The target is the molybdopterin synthase sulfur carrier subunit from Steinernema.

Target sequence: MAAERIEVTVLLFGKAKELAGSDQATVTLDSVISYSDLKKTIFESIEGLAPIKSSCMLAVEQNYLTHDDLEIHLRPTSELAVIPPLSGG

Starting nanobody, numbered sequentially along the chain: EVQLVESGGGVVQPGGSLRLSCAASGSISSIIIMAWYRQAPGKQRELVALIFSNGNTESADSVKGRFTISRVNAKDTVYLQMNSLRPEDTALYYCYMGARRGPRIPEYWGQGTLVTVSS

Predicted structure:
């Protein structure tokens, strides 16, 4: 059974916006996806974000995601957010 | 033009507490994210704490357990309760709000309120 490939909007805030050079980006990904694969796909698809991947968090519809989220269901209207690094040093 | 206005900064001894407030001078529709950043002299601006409009929060590791971000549901107002303050918390603290306006994600910044932690 093939998961549907969809395009979703990823909102970029703070440092993520600066590095990407855009307020948002469109990323193609599976409509059912784990947190690990979602994070990998987003940070590989949006140029400039790779250096901050480990320090950023993700949210879907304003709900933070964690490694415990093994099955995330997305629609083309879903809004993802890349939350800039919270650690200062 | 909407402005964010911070207040509550000041001078406090180590171990003390402060509560920062930030309010918009007008209405900001479709706020997604509110946050506090800080910048110490010679350092980069860093995220301190963040809250989504639905109430979910996160804080930098350096302030976890000491700082709490909160908001007032009926207003575009965000607070930062700072407890157990340390000299390294000395910085200019900026309020931040990110909103959605169609295809745009306008971001709003305050001018900052100074927090000095020293004897």
């Amino acid at each position: 059974m093939a998961a549907e490939r969809i395009e979703v909007t990823v909102l970029l805030f703070g440092k993520a916006k600066e590095l990407a050079g855009s307020d948002q980006a469109t990323v193609t990904l599976d409509s059912v996806i784990s947190y690990s694969d979602l994070k990998k796909t987003i940070f590989e698809s949006i140029e400039g974000l790779a250096p901050i991947k480990s320090s950023c968090m993700l949210a879907v519809e304003q709900n933070y995601l964690t490694h415990d989220d093994l099955e995330i269901h997305l629609r083309p209207t879903s809004e993802l957010a890349v939350i800039p690094p919270l650690s200062g040093g | 033009e909407v402005q964010l206005v911070e207040s509550g900064g000041g001078v406090v001894q180590p171990g003390g507490s402060l509560r920062l407030s930030c309010a918009a001078s007008g209405s900001i529709s479709s706020i997604i994210i509110m946050a506090w950043y800080r910048q110490a002299p010679g350092k980069q601006r860093e995220l301190v704490a963040l809250i989504f409009s639905n109430g979910n929060t996160e804080s930098a590791d350096s302030v976890k357990g000491r700082f709490t971000i909160s908001r007032v549901n009926a207003k575009d107002t965000v607070y930062l309760q700072m407890n157990s303050l340390r000299p390294e918390d000395t910085a200019l603290y900026y309020c931040y709000m990110g909103a959605r306006r169609g295809p745009r994600i306008p971001e709003y910044w305050g001018q900052g309120t100074l927090v000095t932690v020293s004897s």

All structures and binding effects here are predictions from modelled interfaces, not measurements.

Would I105H strengthen the binder's predicted grip, given that its CDR3 residue I105 packs against the target's L11, F13 and D23 and makes a backbone hydrogen bond to D23? No, the modelled grip weakens, and the starting nanobody remains the working design. The variant has no reliable placement on the target. A flat, polar histidine probably suits the greasy L11 and F13 less well than isoleucine does.

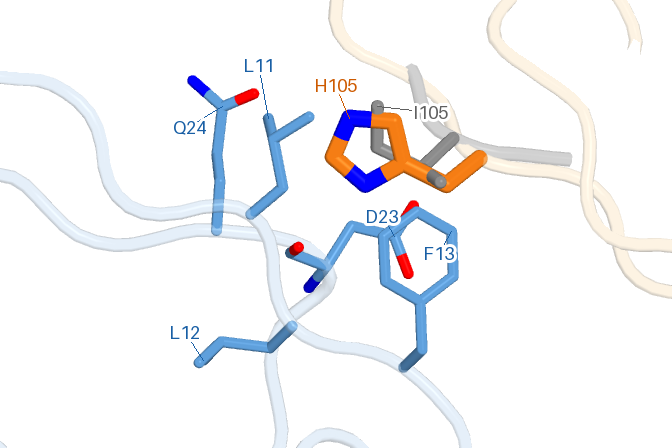
I105H near target L11, F13, D23 and Q24, with the old side chain gray, the new one orange and target residues blue. Each close-up shows one of several predicted models, with close polar atoms joined by dashes; the text goes by what most predictions agree on, which may be fewer bonds.

In CDR2, the binder's T57 only grazes the target's Y64. Does T57P make the binder less sticky? No, it is predicted to be far stickier, and this becomes the working design. Proline also just grazes Y64, but its neighbor N56 gains a backbone hydrogen bond to that tyrosine, while the binder's F52 reaches target A81 and its L50 reaches target L86. Proline restricts the backbone, so it may hold CDR2 in a shape that fits.

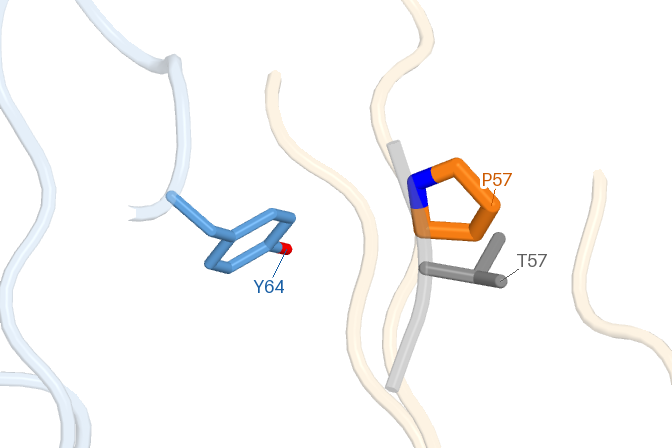
T57P beside target Y64.

Can L50F be regarded as beneficial, where this CDR2 leucine rests on the target's I83 and L86? No, it is highly detrimental in the model and is dropped. The phenylalanine lies against target M57 and Y64 instead, and the binder shifts. Despite some new contacts, its L47 leaves target P84 and L86, and its N54 loses a hydrogen bond to target Q62. The ring seems too bulky for the leucine's space.

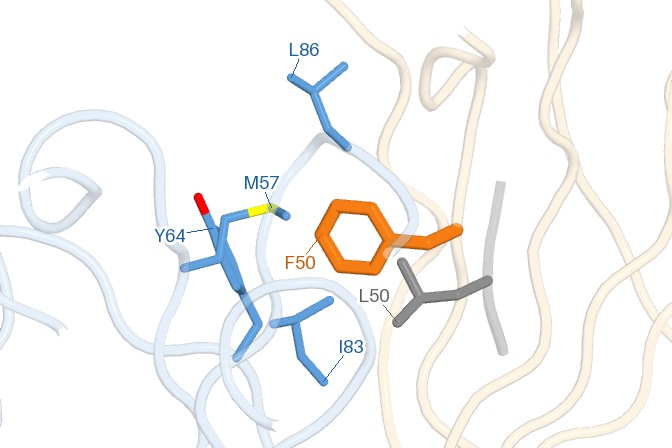
L50F among target M57, Y64, I83 and L86.

The binder's E107, in CDR3, packs against the target's K17, forms a salt bridge with it and hydrogen bonds to the backbone of G14. Would E107P tighten the hold? No, the predicted hold is much weaker, so glutamate stays. No dependable pose emerges. Proline cannot pair with lysine's charge, and it may also distort the loop.

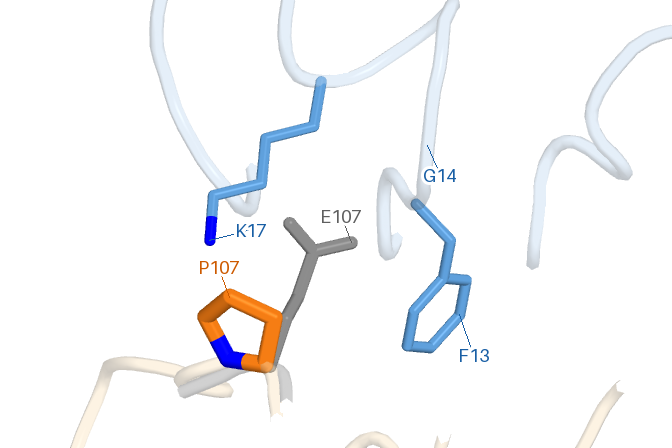
E107P, laid onto the earlier design's pose, near target F13, G14 and K17.

Does the binder lose stickiness with S53G, at a CDR2 serine that hydrogen bonds to the target's Q62? Yes, it is computed to be less sticky, and the serine is kept. Glycine bonds to Q62 through its backbone, but the binder's F52 slips off target A81. Losing the hydroxyl and adding flexibility probably loosens this turn.

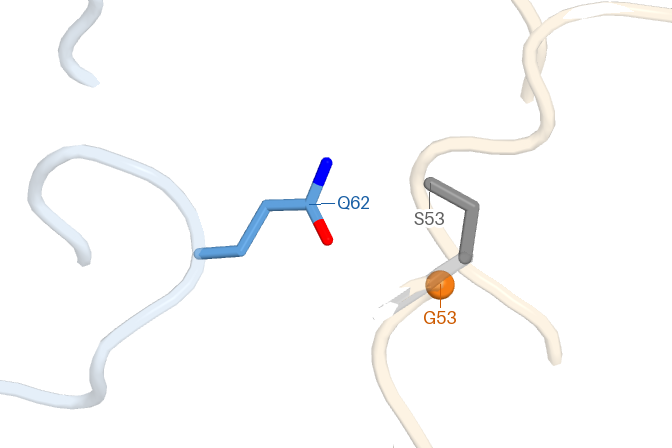
S53G beside target Q62.

The binder's I105 still packs on the target's L11, F13 and D23, and its backbone now bonds to both K17 and D23. Is I105V good for engagement? No, it is predicted to be detrimental and is set aside. Valine keeps those bonds and the packing on F13 and D23, but misses L11, and the binder's F52 loses target A81. One carbon shorter, it apparently cannot span the patch.

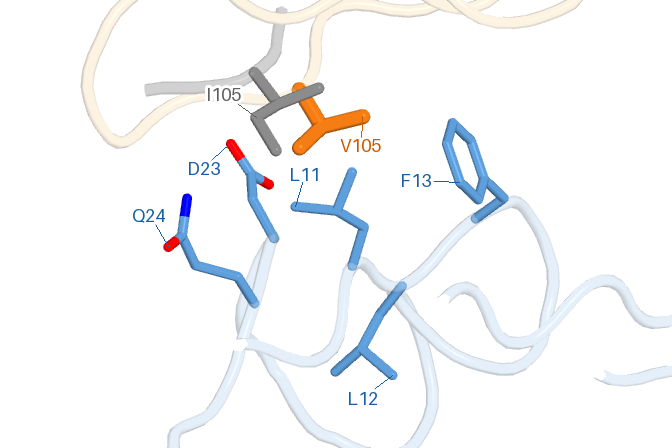
I105V near target L11, F13, D23 and Q24.

Would R100G improve the grip, at a CDR3 arginine that forms a salt bridge with the target's E79? No, modelled binding falls sharply, and the arginine stays. Glycine makes no lasting contact, and the binder's L50 comes away from target L86. The charge pair likely anchors CDR3, though glycine's flexibility could add to the loss.

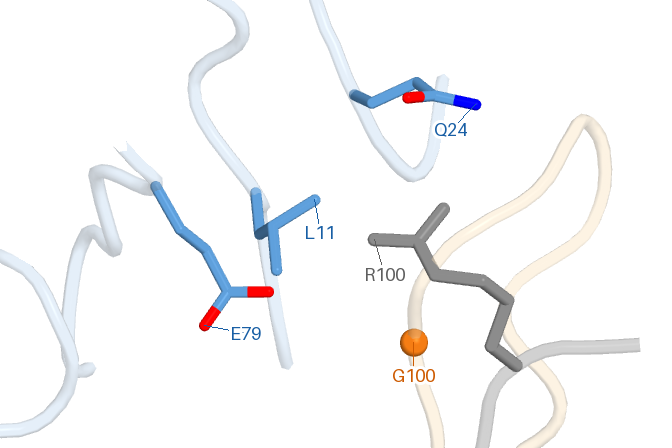
R100G near target L11, Q24 and E79.

With I105W, replacing the binder's isoleucine that lies on target L11, F13 and D23, does stickiness drop? Yes, it drops greatly in the prediction, and the edit is discarded. Tryptophan touches target L11, D23 and Q24 but not F13. The binder also loses the packing of I32 on target F13, that of F52 on A81, and the bond from P103 to Q24. So large a ring probably pushes its neighbors out of place.

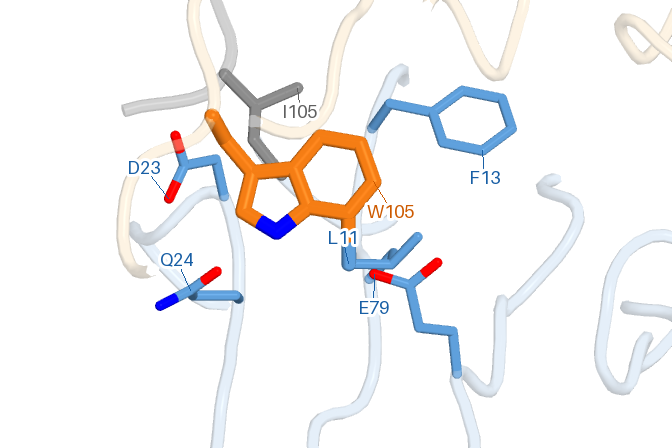
I105W among target L11, F13, D23, Q24 and E79.

Can R100D count as helpful, at the binder arginine paired with the target's E79? No, it is expected to do great harm, and the working design is unchanged. The model finds no convincing pose. Aspartate would put one negative charge beside another, and together with the glycine result this suggests that E79 needs a positive partner.

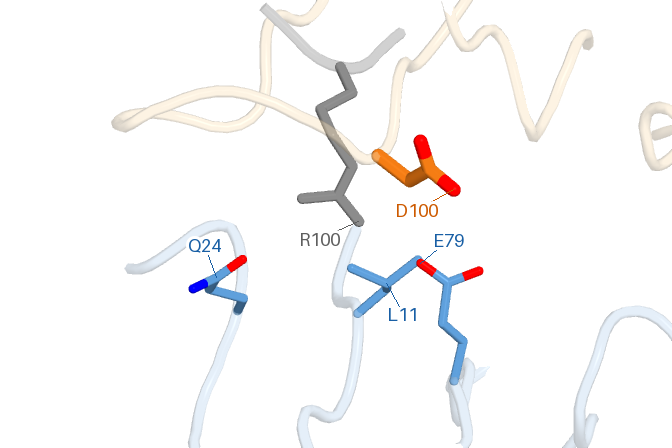
R100D near target L11, Q24 and E79.

In CDR1, the binder's I33 packs against the target's F13. Would I33T strengthen binding? No, predicted binding is far weaker, so isoleucine remains. The variant cannot be placed with confidence. Threonine branches as isoleucine does but is smaller and carries a hydroxyl, likely making it a poor cover for an aromatic ring.

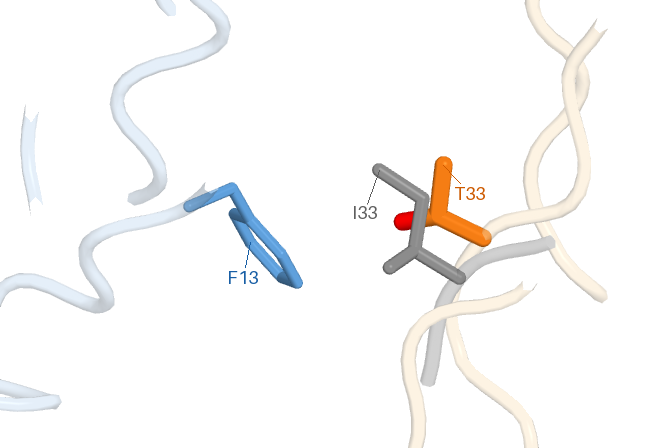
I33T beside target F13.

The binder's N54, in CDR2, packs on the target's Q62 and makes hydrogen bonds with it that involve the backbone of each. Does N54R leave the binder less sticky? Yes, much less so in the model, and it is not kept. Arginine still touches Q62 but makes neither bond, and the binder's N56 loses its own bond to Q62. Packing also rearranges around target Y64, P84 and L86. The compact asparagine appears to organize a network that a long side chain cannot.

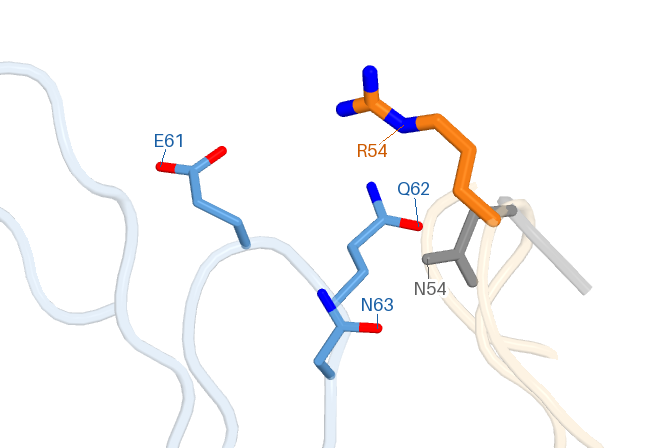
N54R near target E61, Q62 and N63.

Is S59Y beneficial, at a CDR2 serine that just brushes the target's L86? No, it is computed to be very detrimental, and serine stays. Tyrosine finds no stable contact, while the binder's L47 loses target P84 and its L50 loses I83 and L86. The added bulk may disturb that hydrophobic cluster while giving nothing back.

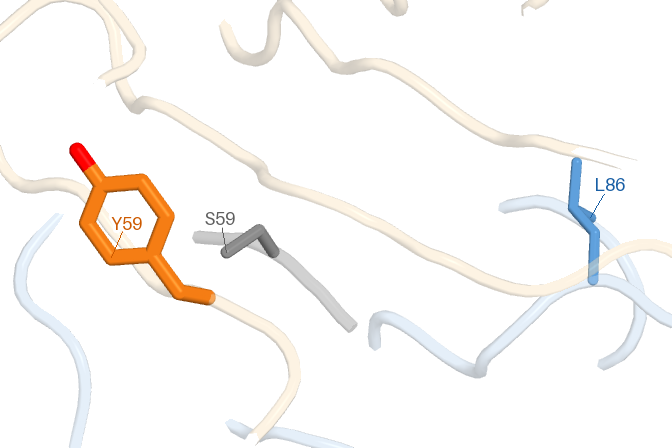
S59Y near target L86.

Would P103L firm up the grip, where this CDR3 proline's backbone hydrogen bonds to the target's Q24? No, the predicted grip weakens, and proline is retained. Leucine only skims target D23 and Q24, and the bond is gone. The binder's I33 gains target I83, but its L47 and L50 both leave L86, and L47 leaves P84 too. Proline's stiffness probably helps present the backbone to Q24.

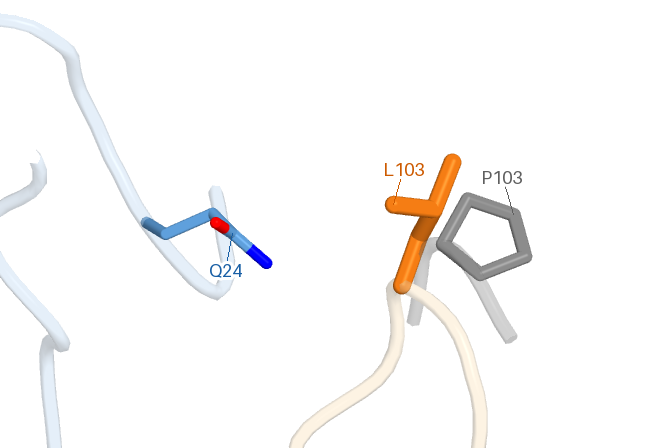
P103L beside target Q24.

Does N54D, at the binder asparagine bonded to the target's Q62, reduce stickiness? Yes, the modelled loss is large, and the edit is left behind. No trustworthy pose is found. Aspartate matches asparagine in size, but its side chain cannot donate a hydrogen bond and brings negative charge near target E61. Since arginine also fares badly, the position seems to need a small, neutral donor.

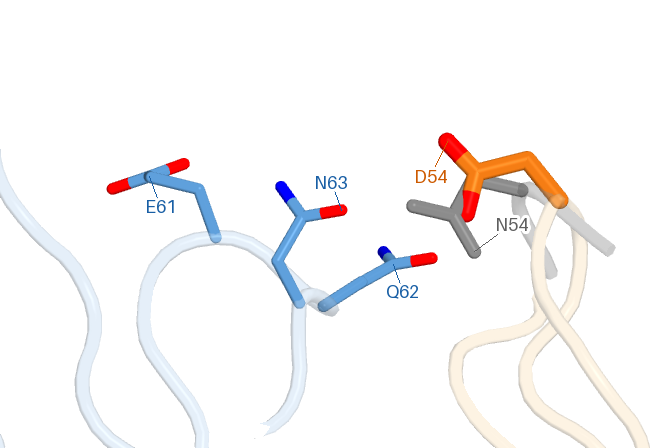
N54D near target E61, Q62 and N63.

The binder's G98, in CDR3, has no consistent contact with the target. Can G98V be considered an advantage? Yes, it is predicted to be beneficial and joins T57P in the working design. Valine packs on target F13, as the binder's L50 and Y96 now do, and Y96 also bonds to the backbone of target G14. The binder's I32 gives up F13 and its L50 gives up L86. Valine plausibly fills a gap beside the phenyl ring.

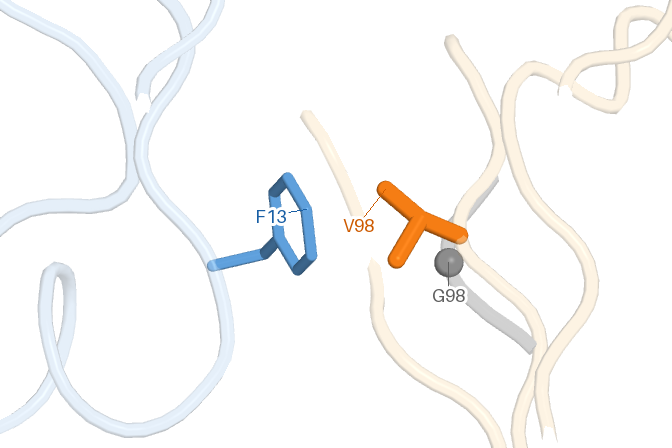
G98V beside target F13.

Would Y96S strengthen the hold, now that this CDR3 tyrosine touches the target's F13 and bonds to G14? Yes, computed binding strengthens, and the working design takes on this edit too. Serine makes no steady contact, and the only gain is the binder's I105 packing on target Q24. The contacts do not really explain the result, although removing a large ring might relieve crowding near V98.

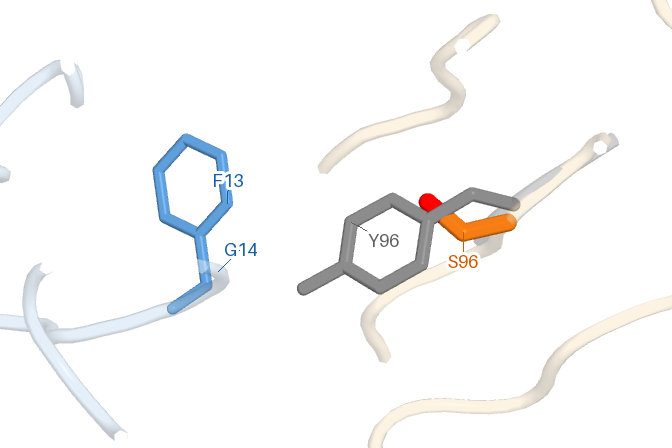
Y96S near target F13 and G14.

In this working design, the binder's I105 lies on target L11, D23 and Q24, with a backbone bond to D23. Does I105W make the binder less sticky here? Yes, it is predicted to be far less sticky, so isoleucine stays. Tryptophan moves over to target T9, L11 and E79. The binder's R100 gains a bond to target T77, but its E107 ends up near the like charge of target D23, and its I32, F52 and N56 each lose a contact. Again the ring looks too large.

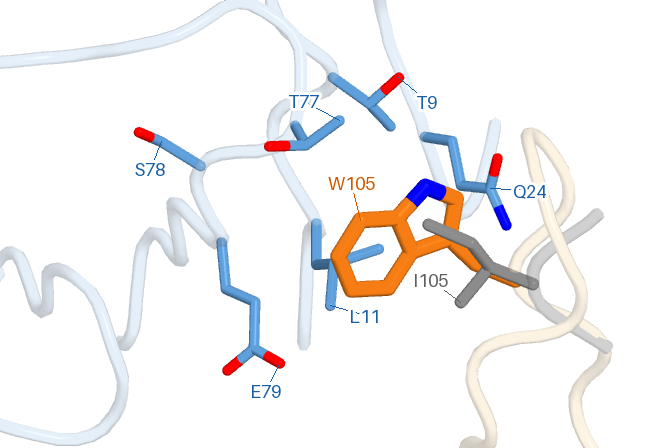
I105W, with the old binder laid onto the new pose, near target T9, L11, Q24, T77, S78 and E79.

Can P57L be called beneficial, at the CDR2 proline that lightly touches the target's Y64? No, it is detrimental in the model, and proline is kept. Leucine touches Y64 just as lightly. The binder's E46 gains a bond to target G89, but two contacts that arrived with proline vanish: F52 on target A81 and the N56 backbone bond to Y64. With both threonine and leucine doing worse, backbone shape probably matters more here than direct contact.

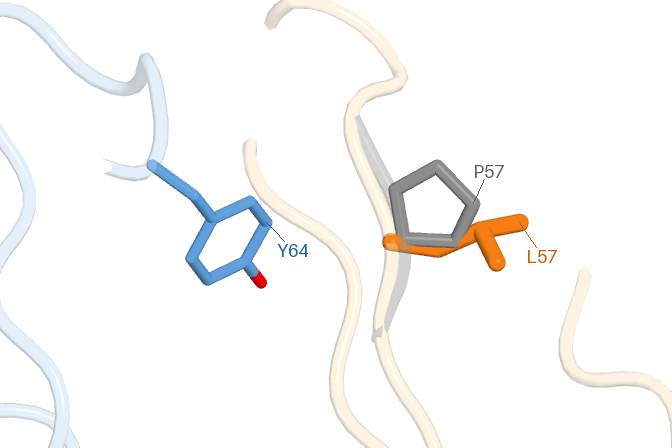
P57L beside target Y64.

The best design overall is T57P/Y96S/G98V, predicted to bind far better than the start, with a confidently modelled interface.

Final sequence: EVQLVESGGGVVQPGGSLRLSCAASGSISSIIIMAWYRQAPGKQRELVALIFSNGNPESADSVKGRFTISRVNAKDTVYLQMNSLRPEDTALYYCSMVARRGPRIPEYWGQGTLVTVSS

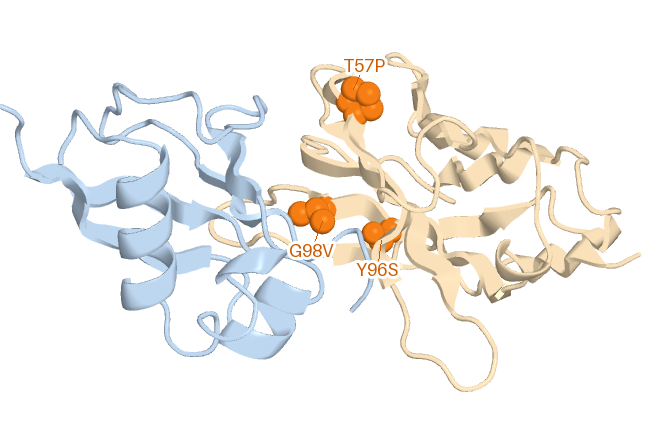
The final complex, with the target pale blue, the binder pale orange and the side chains that differ from the start as orange spheres.

For this target, the predictions favor medium-sized aliphatic side chains on its hydrophobic surface: the binder's I33 and V98 on target F13, I105 on L11, and L50 on I83, with L47 covering P84 and L86. Around target Q62, N63 and Y64, they favor the binder's small, neutral hydrogen bonders S53, N54 and N56, alongside the aromatic F52. Charges should be complementary, with the binder's R100 facing target E79 and its E107 facing K17. Proline is preferred at binder positions 57 and 103, and serine over tyrosine at 59 and 96.

The predictions argue against bulky rings at binder positions 50 and 105, smaller or more polar replacements for the isoleucines at 33 and 105, a charge at 54, glycine at 53, and any edit that breaks either salt bridge.